The target is a STAS/SEC14 domain-containing protein from Bacteroidota.

Target sequence: MVKAFYKDEYATIELDESIPCIKLTLNGVPRYSEHYNFVQMKRLELMRQEIRNYPKLHMLTDSRTAGPVLDEDVAYFRGHVMPEMEKAGVRYLAIVMPSSKFTQLTIREMIDEATIMKVQFFDSIRDARHWLRKMTLL

Starting nanobody, numbered sequentially along the chain: QLQLVESGGGLVQAGGSLRLSCTASGSTSSMGWFRQGPGKEREFVAWIFRFRGSTYYADSVKGRFTISRDNAKNTLYLQMNSLKSEDTAVYYCAAFTRGGGAIVVWGKGTRVTVSS

Structure prediction before any mutation:
């Protein structure tokens, strides 16, 4: 990891070339729904920018310090972000879960089971990174 | 300044049923129930999402408890059937909100005691 593409108090977006993946690190909650939407679109911007530079490019979301996801943000992720990820070529998404059971439930609600993407949940960043590296080698 | 007021707690025999209510002072999105038993930490019980109406339950209550809401009355319910002594707790209503910098707003709780 060399530099952040985007960073604020809620989100850090960076390219991890060692996997490779677009990594989103979340802290707390967004200030408002437009903030959430902006962050998700910034992650997609980096994906679209970098996908042509790698035979396979994945996504990782580090939610270990994230707060719960609001219903309207769940709706935006399911209805817009996931379809755009699929169009951009994302096939593997690793999500590292927070310890809060309640927050975990809100994160699980975001995932549309009809997606062609393989979404996997992890308790540790190490396991998530290992899984994505395996998907790169296939 | 969202406020949540629980009611419906009481003493009930094991195997019995009880229905809890939670009235919200304003609009909410998703809501749910947590509980705290004697000497224990507060634990998740049930949650209902407004987006799809999805419901989720802790494993310990699944199949016995049913969460629902009445939007016209701005009221959340927890129907508790086949009650066990392990269900004895103070039950807290919770709602998700960003207002006031808080993600979850809590009610004051209503006590449920299950006797054998």
């Amino acid at each position: 990891m060399v530099k952040a593409f985007y960073k604020d108090e809620y989100a850090t977006i960076e390219l991890d070339e060692s996997i490779p993946c677009i990594k989103l690190t979340l802290n707390g909650v967004p200030r408002y729904s437009e903030h959430y939407n902006f962050v998700q679109m910034k992650r997609l911007e980096l994906m679209r920018q970098e996908i042509r530079n790698y035979p396979k490019l994945h996504m990782l979301t580090d939610s270990r310090t994230a707060g719960p996801v609001l219903d309207e943000d769940v709706a935006y992720f399911r209805g817009h972000v996931m379809p755009e990820m699929e169009k951009a070529g994302v096939r593997y998404l690793a999500i590292v879960m927070p310890s809060s059971k309640f927050t975990q439930l809100t994160i699980r609600e975001m995932i549309d089971e009809a997606t062609i993407m393989k979404v996997q949940f992890f308790d540790s960043i190490r396991d998530a990174r290992h899984w994505l590296r395996k998907m790169t080698l296939l | 300044q969202l406020q949540l007021v629980e009611s419906g707690g009481g003493l009930v025999q094991a195997g019995g049923s009880l229905r809890l209510s939670c009235t919200a002072s304003g609009s909410t999105s998703s809501m749910g129930w947590f509980r705290q038993g004697p000497g224990k930490e507060r634990e998740f019980v049930a949650w209902i999402f407004r987006f799809r109406g999805s419901t989720y339950y802790a494993d310990s209550v699944k199949g016995r408890f049913t969460i629902s809401r009445d939007n016209a009355k701005n009221t959340l319910y927890l129907q508790m059937n086949s009650l066990k002594s392990e269900d004895t707790a103070v039950y807290y209503c919770a709602a998700f909100t960003r207002g006031g910098g808080a993600i979850v707003v809590w009610g004051k709780g209503t006590r449920v005691t299950v006797s054998s």

All structures here are predicted, and each mutation's effect on binding is computed from them rather than measured.

## Design 1: S54M

Problem: S54, in the binder's CDR2 loop, forms a hydrogen bond with target E109. What happens when methionine takes its place?

Solution: Predicted affinity falls, and the starting design remains the parent. No reliable binding pose emerges. Methionine has no hydroxyl to offer the carboxylate, so the site probably prefers a short hydrogen-bond donor.

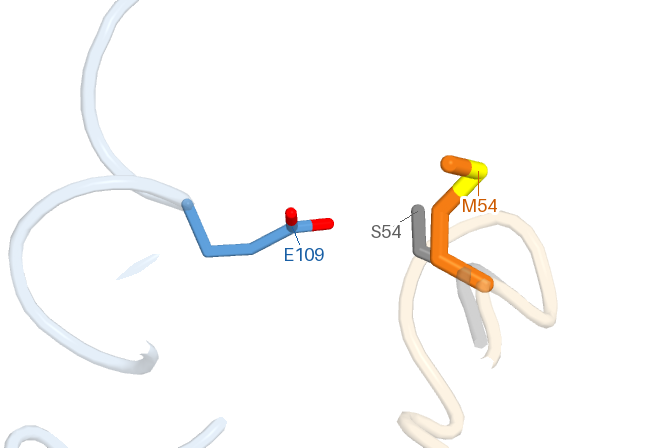
S54M beside target E109, with the old side chain in gray, the new one in orange and the target in blue. Here and below, any dashes link polar atoms that lie close in one sampled model; a bond that most other predictions lack is treated as absent in the text.

## Design 2: F51P

Problem: Binder F51, also in CDR2, rests against A75 and R78 on a target helix. How does proline fare here?

Solution: The mutation is predicted to be deleterious and is dropped. The binder's placement becomes uncertain. Proline removes the aromatic face and restricts the backbone, either of which could spoil the fit against the helix.

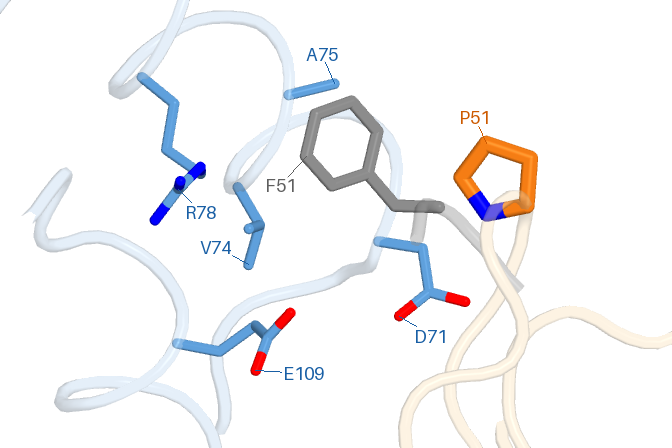
F51P laid onto the parent's pose, near target D71, V74, A75, R78 and E109.

## Design 3: F49Y

Problem: At the start of CDR2, binder F49 lies against target T106 and E109. What does adding a hydroxyl to its ring do?

Solution: F49Y is inferior by the score, so the parent stays. The complex cannot be modelled with confidence, but one possibility is that the hydroxyl is buried without a suitable partner.

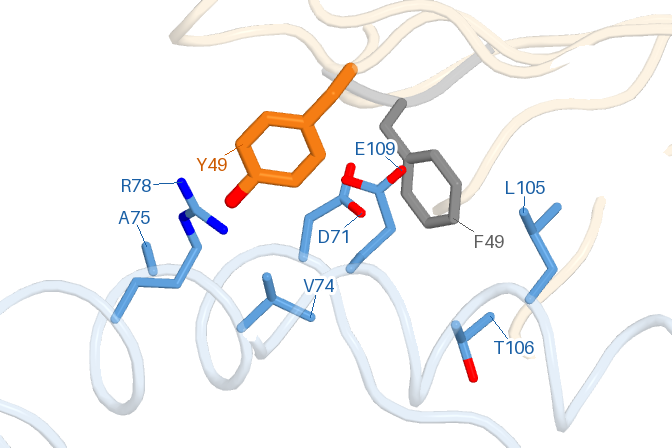
F49Y among target residues including D71, V74, L105, T106 and E109.

## Design 4: G100Y

Problem: G100, in the binder's CDR3 loop, makes no consistent contact with the target. What follows when it becomes tyrosine?

Solution: Predicted affinity rises sharply, and this design becomes the parent. Y100 lies against target Y32 and L70 and hydrogen-bonds to the backbone of R31 and Y32, while its own backbone bonds to target E72. The binder also shifts, and its new contacts include a salt bridge from R50 to target D71. The gain plausibly reflects both the added anchor and the new seating.

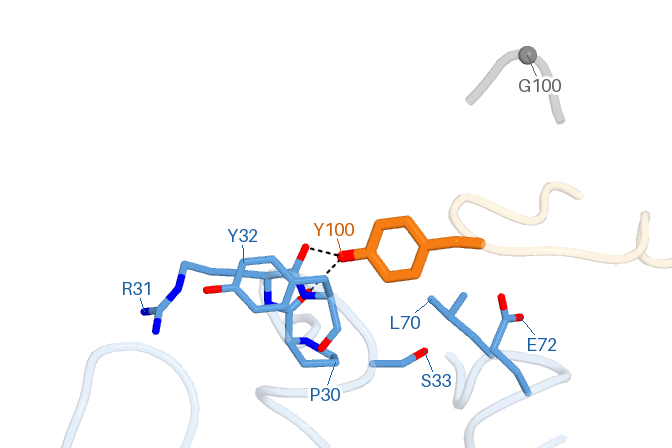
G100Y with the old binder laid onto the new pose, near target R31, Y32, L70 and E72.

## Design 5: T97V

Problem: Binder T97 is another CDR3 residue without a steady target partner. How does valine, similar in shape but nonpolar, compare?

Solution: It is predicted to be highly damaging, and T97 stays. V97 only grazes target L70, and the pose moves, separating binder F34 and F44 from target K101 and binder W47 from target L105. The threonine hydroxyl may help shape the loop, though the contacts do not establish this.

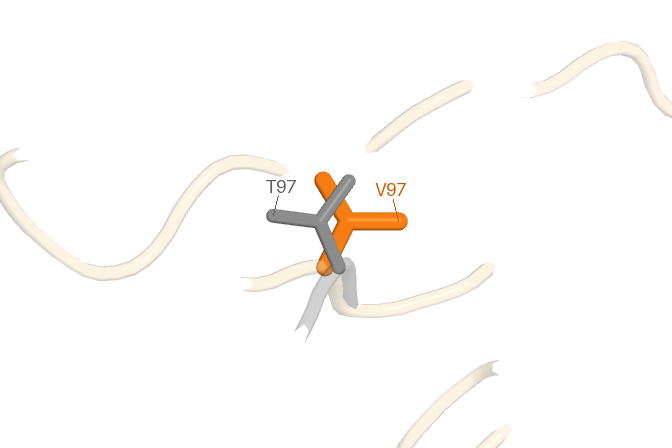
T97V with the old binder laid onto the new pose and no target residue near enough to draw.

## Design 6: F51G

Problem: In the G100Y parent, binder F51 touches target V74, A75, R78 and E109, and its backbone hydrogen-bonds to E109. What does glycine do here?

Solution: Predicted affinity falls steeply, and the mutation is discarded. No dependable pose is found. Since rigid proline and flexible glycine both do worse, the missing ring is the likeliest shared cause.

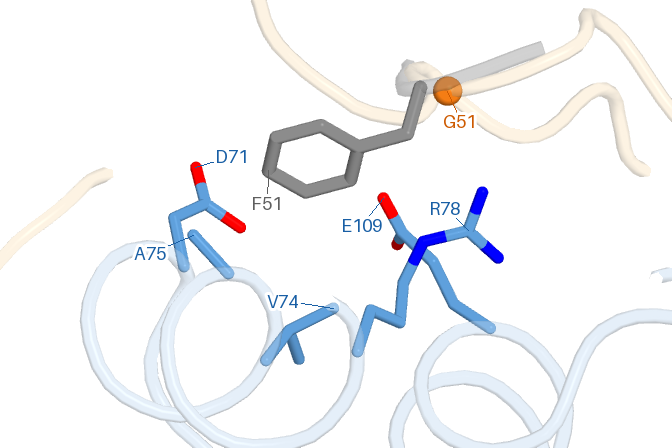
F51G beside target D71, V74, A75, R78 and E109.

## Design 7: F49S

Problem: Binder F49 now sits against L105, R108 and E109 on a target helix. How does a small, polar serine suit these neighbors?

Solution: F49S is predicted to be strongly deleterious, leaving the parent unchanged. The binder cannot be placed reliably. Serine is probably too small and polar to cover the leucine and the nonpolar stems of the charged side chains.

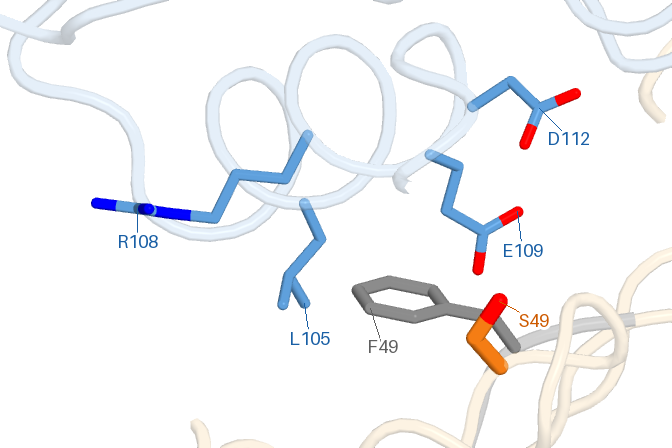
F49S beside target L105, R108, E109 and D112.

## Design 8: F49E

Problem: The target residues touching binder F49 include both positive R108 and negative E109. What is the effect of glutamate at this position?

Solution: The design is far inferior by the score and is set aside. With no trustworthy pose, the reason is an inference: glutamate gives up the ring's packing, and repulsion from target E109 may outweigh any attraction to R108.

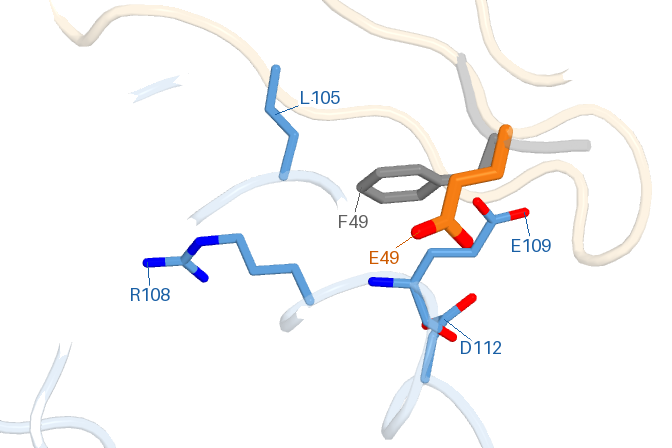
F49E laid onto the parent's pose, near target L105, R108, E109 and D112.

## Design 9: S29Y

Problem: In CDR1, binder S29 hydrogen-bonds to target D71. Tyrosine carries its hydroxyl on a large ring, so how does the exchange turn out?

Solution: A large fall in predicted affinity keeps S29 in the parent. The model settles on no clear pose. Tyrosine likely holds its hydroxyl too far out to reproduce serine's bond, and its ring may crowd the site.

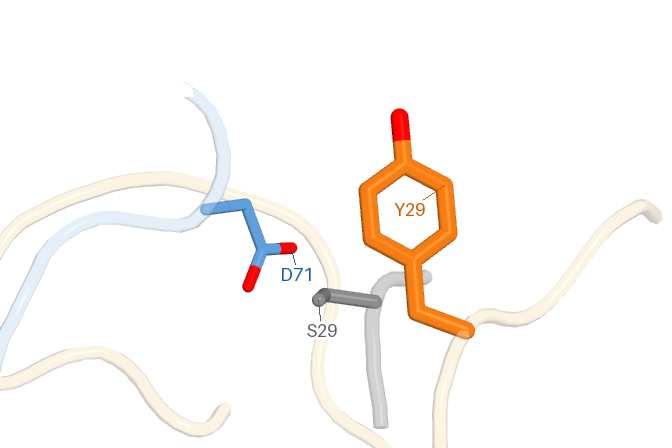
S29Y beside target D71.

## Design 10: V104I

Problem: Near the end of CDR3, binder V104 touches target F102. What difference does isoleucine's extra carbon make?

Solution: The mutation is predicted to be beneficial, making G100Y/V104I the parent. I104 still meets F102, but the pose adjusts. Binder S30 gains hydrogen bonds to target D71 and binder F49 trades target R108 for T106, while binder F34 and F44 lose target K101. A fuller hydrophobic fit against F102 may help, although its effect cannot be separated from the shift.

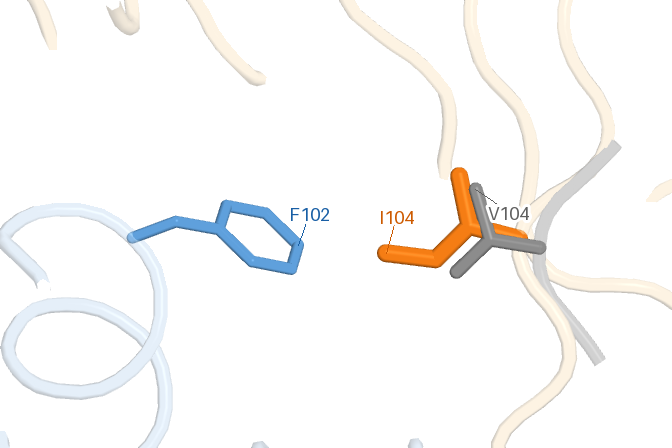
V104I with the old binder laid onto the new pose, beside target F102.

## Design 11: F49W

Problem: In this parent, binder F49 contacts target L105, T106 and E109. How does a larger aromatic side chain perform?

Solution: Tryptophan is predicted to be damaging and is not kept. W49 retains those partners and also reaches target D71 and V74, but binder I104 loses target F102. The extra bulk seems to disturb packing elsewhere, so a wider reach need not mean a better fit.

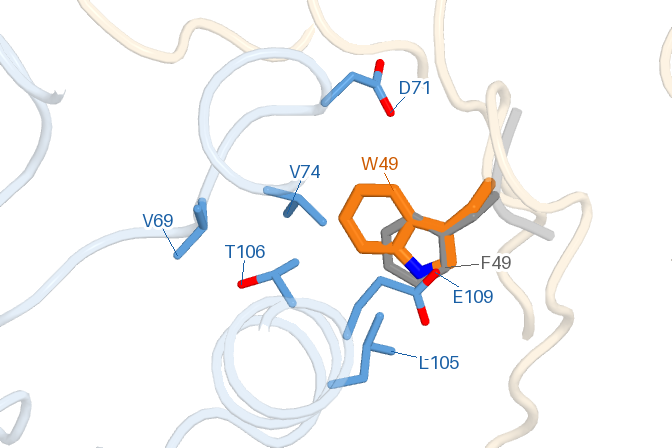
F49W among target V69, D71, V74, L105, T106 and E109.

## Design 12: S54R

Problem: Binder S54 still donates a hydrogen bond to target E109. What happens with a positively charged arginine in its place?

Solution: Predicted affinity falls, so serine stays. R54 does form a salt bridge with E109, but binder W47 parts from target L105, and binder I104 from target F102. Accommodating the long side chain apparently costs more than the charge pair returns.

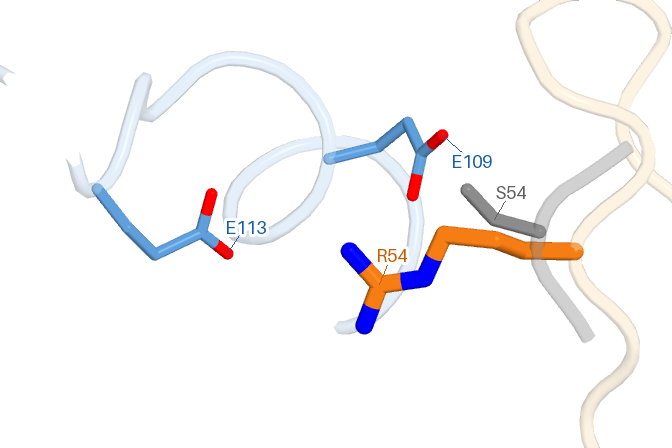
S54R beside target E109 and E113.

## Design 13: S54D

Problem: Aspartate is closer to serine in length and carries a negative charge. How does it fare in place of binder S54, the partner of target E109?

Solution: S54D is far inferior by the score and is rejected. No convincing pose results. Aspartate cannot normally donate the hydrogen bond, and it probably repels E109. Together with methionine and arginine, it points to a need for a small, neutral donor.

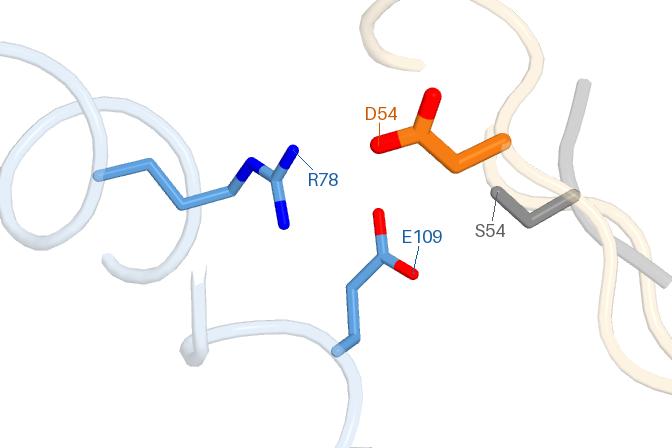
S54D beside target R78 and E109.

## Design 14: Y100G

Problem: Binder Y100 now rests against target P30, Y32, S33 and L70 and hydrogen-bonds to D73. With I104 present, what does returning to glycine do?

Solution: The reversal is predicted to be deleterious, and Y100 is retained. G100 has no lasting contact with the target. This supports the idea that the tyrosine side chain contributes directly, even though its partners have changed with the pose.

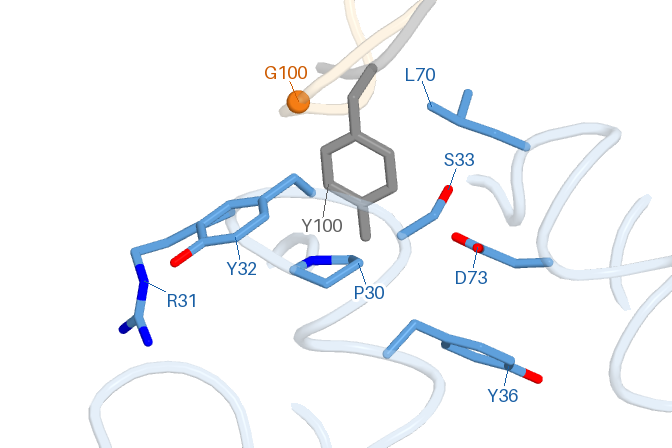
Y100G near target residues including P30, Y32, S33, L70 and D73.

## Design 15: F96I

Problem: Early in CDR3, binder F96 leans on target F102. What comes of exchanging its ring for a branched isoleucine?

Solution: The mutation is predicted to be strongly advantageous, and F96I/G100Y/V104I becomes the parent. I96 touches target P68 as well as F102, and binder F34 regains target K101. Binder S29 picks up target L70 and the backbone of D71, while binder S30 gives up its bonds to D71. The smaller side chain may let the surfaces settle together more closely.

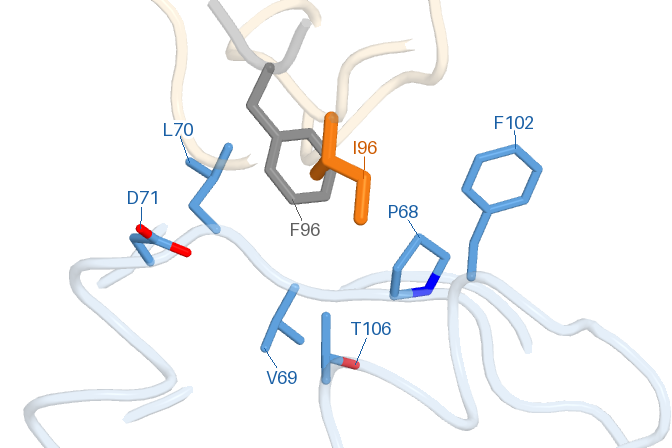
F96I among target P68, V69, L70, D71, F102 and T106.

## Design 16: R52H

Problem: In CDR2, binder R52 forms a salt bridge with target E109 but also lies against the like-charged target R78. How does histidine change the balance?

Solution: Predicted affinity falls a long way, and the parent stands. H52 touches E109 and hydrogen-bonds to the backbone of target I111, but the salt bridge is gone. Contacts rearrange elsewhere too, with binder S29 losing target L70 and binder F34 losing target K101. The salt bridge is probably worth more than relief from the nearby positive charge.

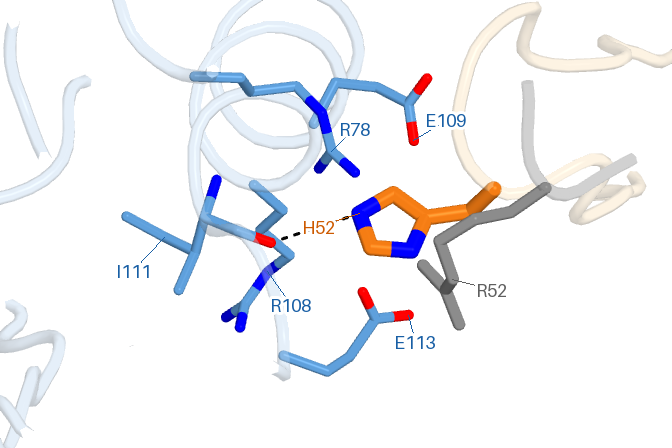
R52H with the old binder laid onto the new pose, near target R78, R108, E109, I111 and E113.

## What the predictions favor

The best design overall is F96I/G100Y/V104I, with a confidently modelled interface and a predicted affinity far above that of the start.

Final sequence: QLQLVESGGGLVQAGGSLRLSCTASGSTSSMGWFRQGPGKEREFVAWIFRFRGSTYYADSVKGRFTISRDNAKNTLYLQMNSLKSEDTAVYYCAAITRGYGAIIVWGKGTRVTVSS

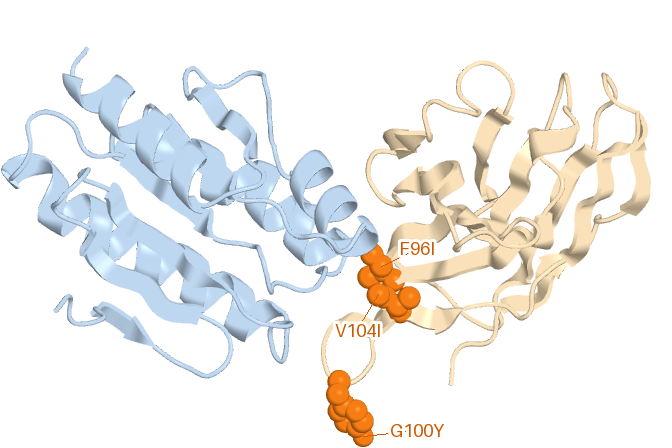
The final complex, with the target in pale blue, the binder in pale orange and the side chains of F96I/G100Y/V104I as orange spheres.

Around target P68, F102 and L105, the predictions favor well-fitted hydrophobic side chains: isoleucine at binder positions 96 and 104, alongside the framework aromatics F34, F44, W47 and W106. They also prefer tyrosine to glycine at binder position 100. It reaches the target region around Y32 in earlier parents, although it is not among the final model's steady contacts.

Against the target helices, phenylalanine is favored at binder positions 49 and 51. Position 49 appears especially selective, since smaller, larger, hydroxylated and acidic replacements all lower predicted affinity.

The target's acidic residues call for well-placed donors and positive charges. Target E109 pairs with binder R52 and accepts hydrogen bonds from S54 and Y56. Target D71 is held by the binder's small S29 and its CDR2 backbone, and target E72 pairs with binder R98.

On the binder, the predictions argue against acids at 49 or 54, long or bulky replacements for S29 or S54, and removal of the F51 ring or the R52 charge. They also favor keeping T97 over valine, even though its role appears to be indirect.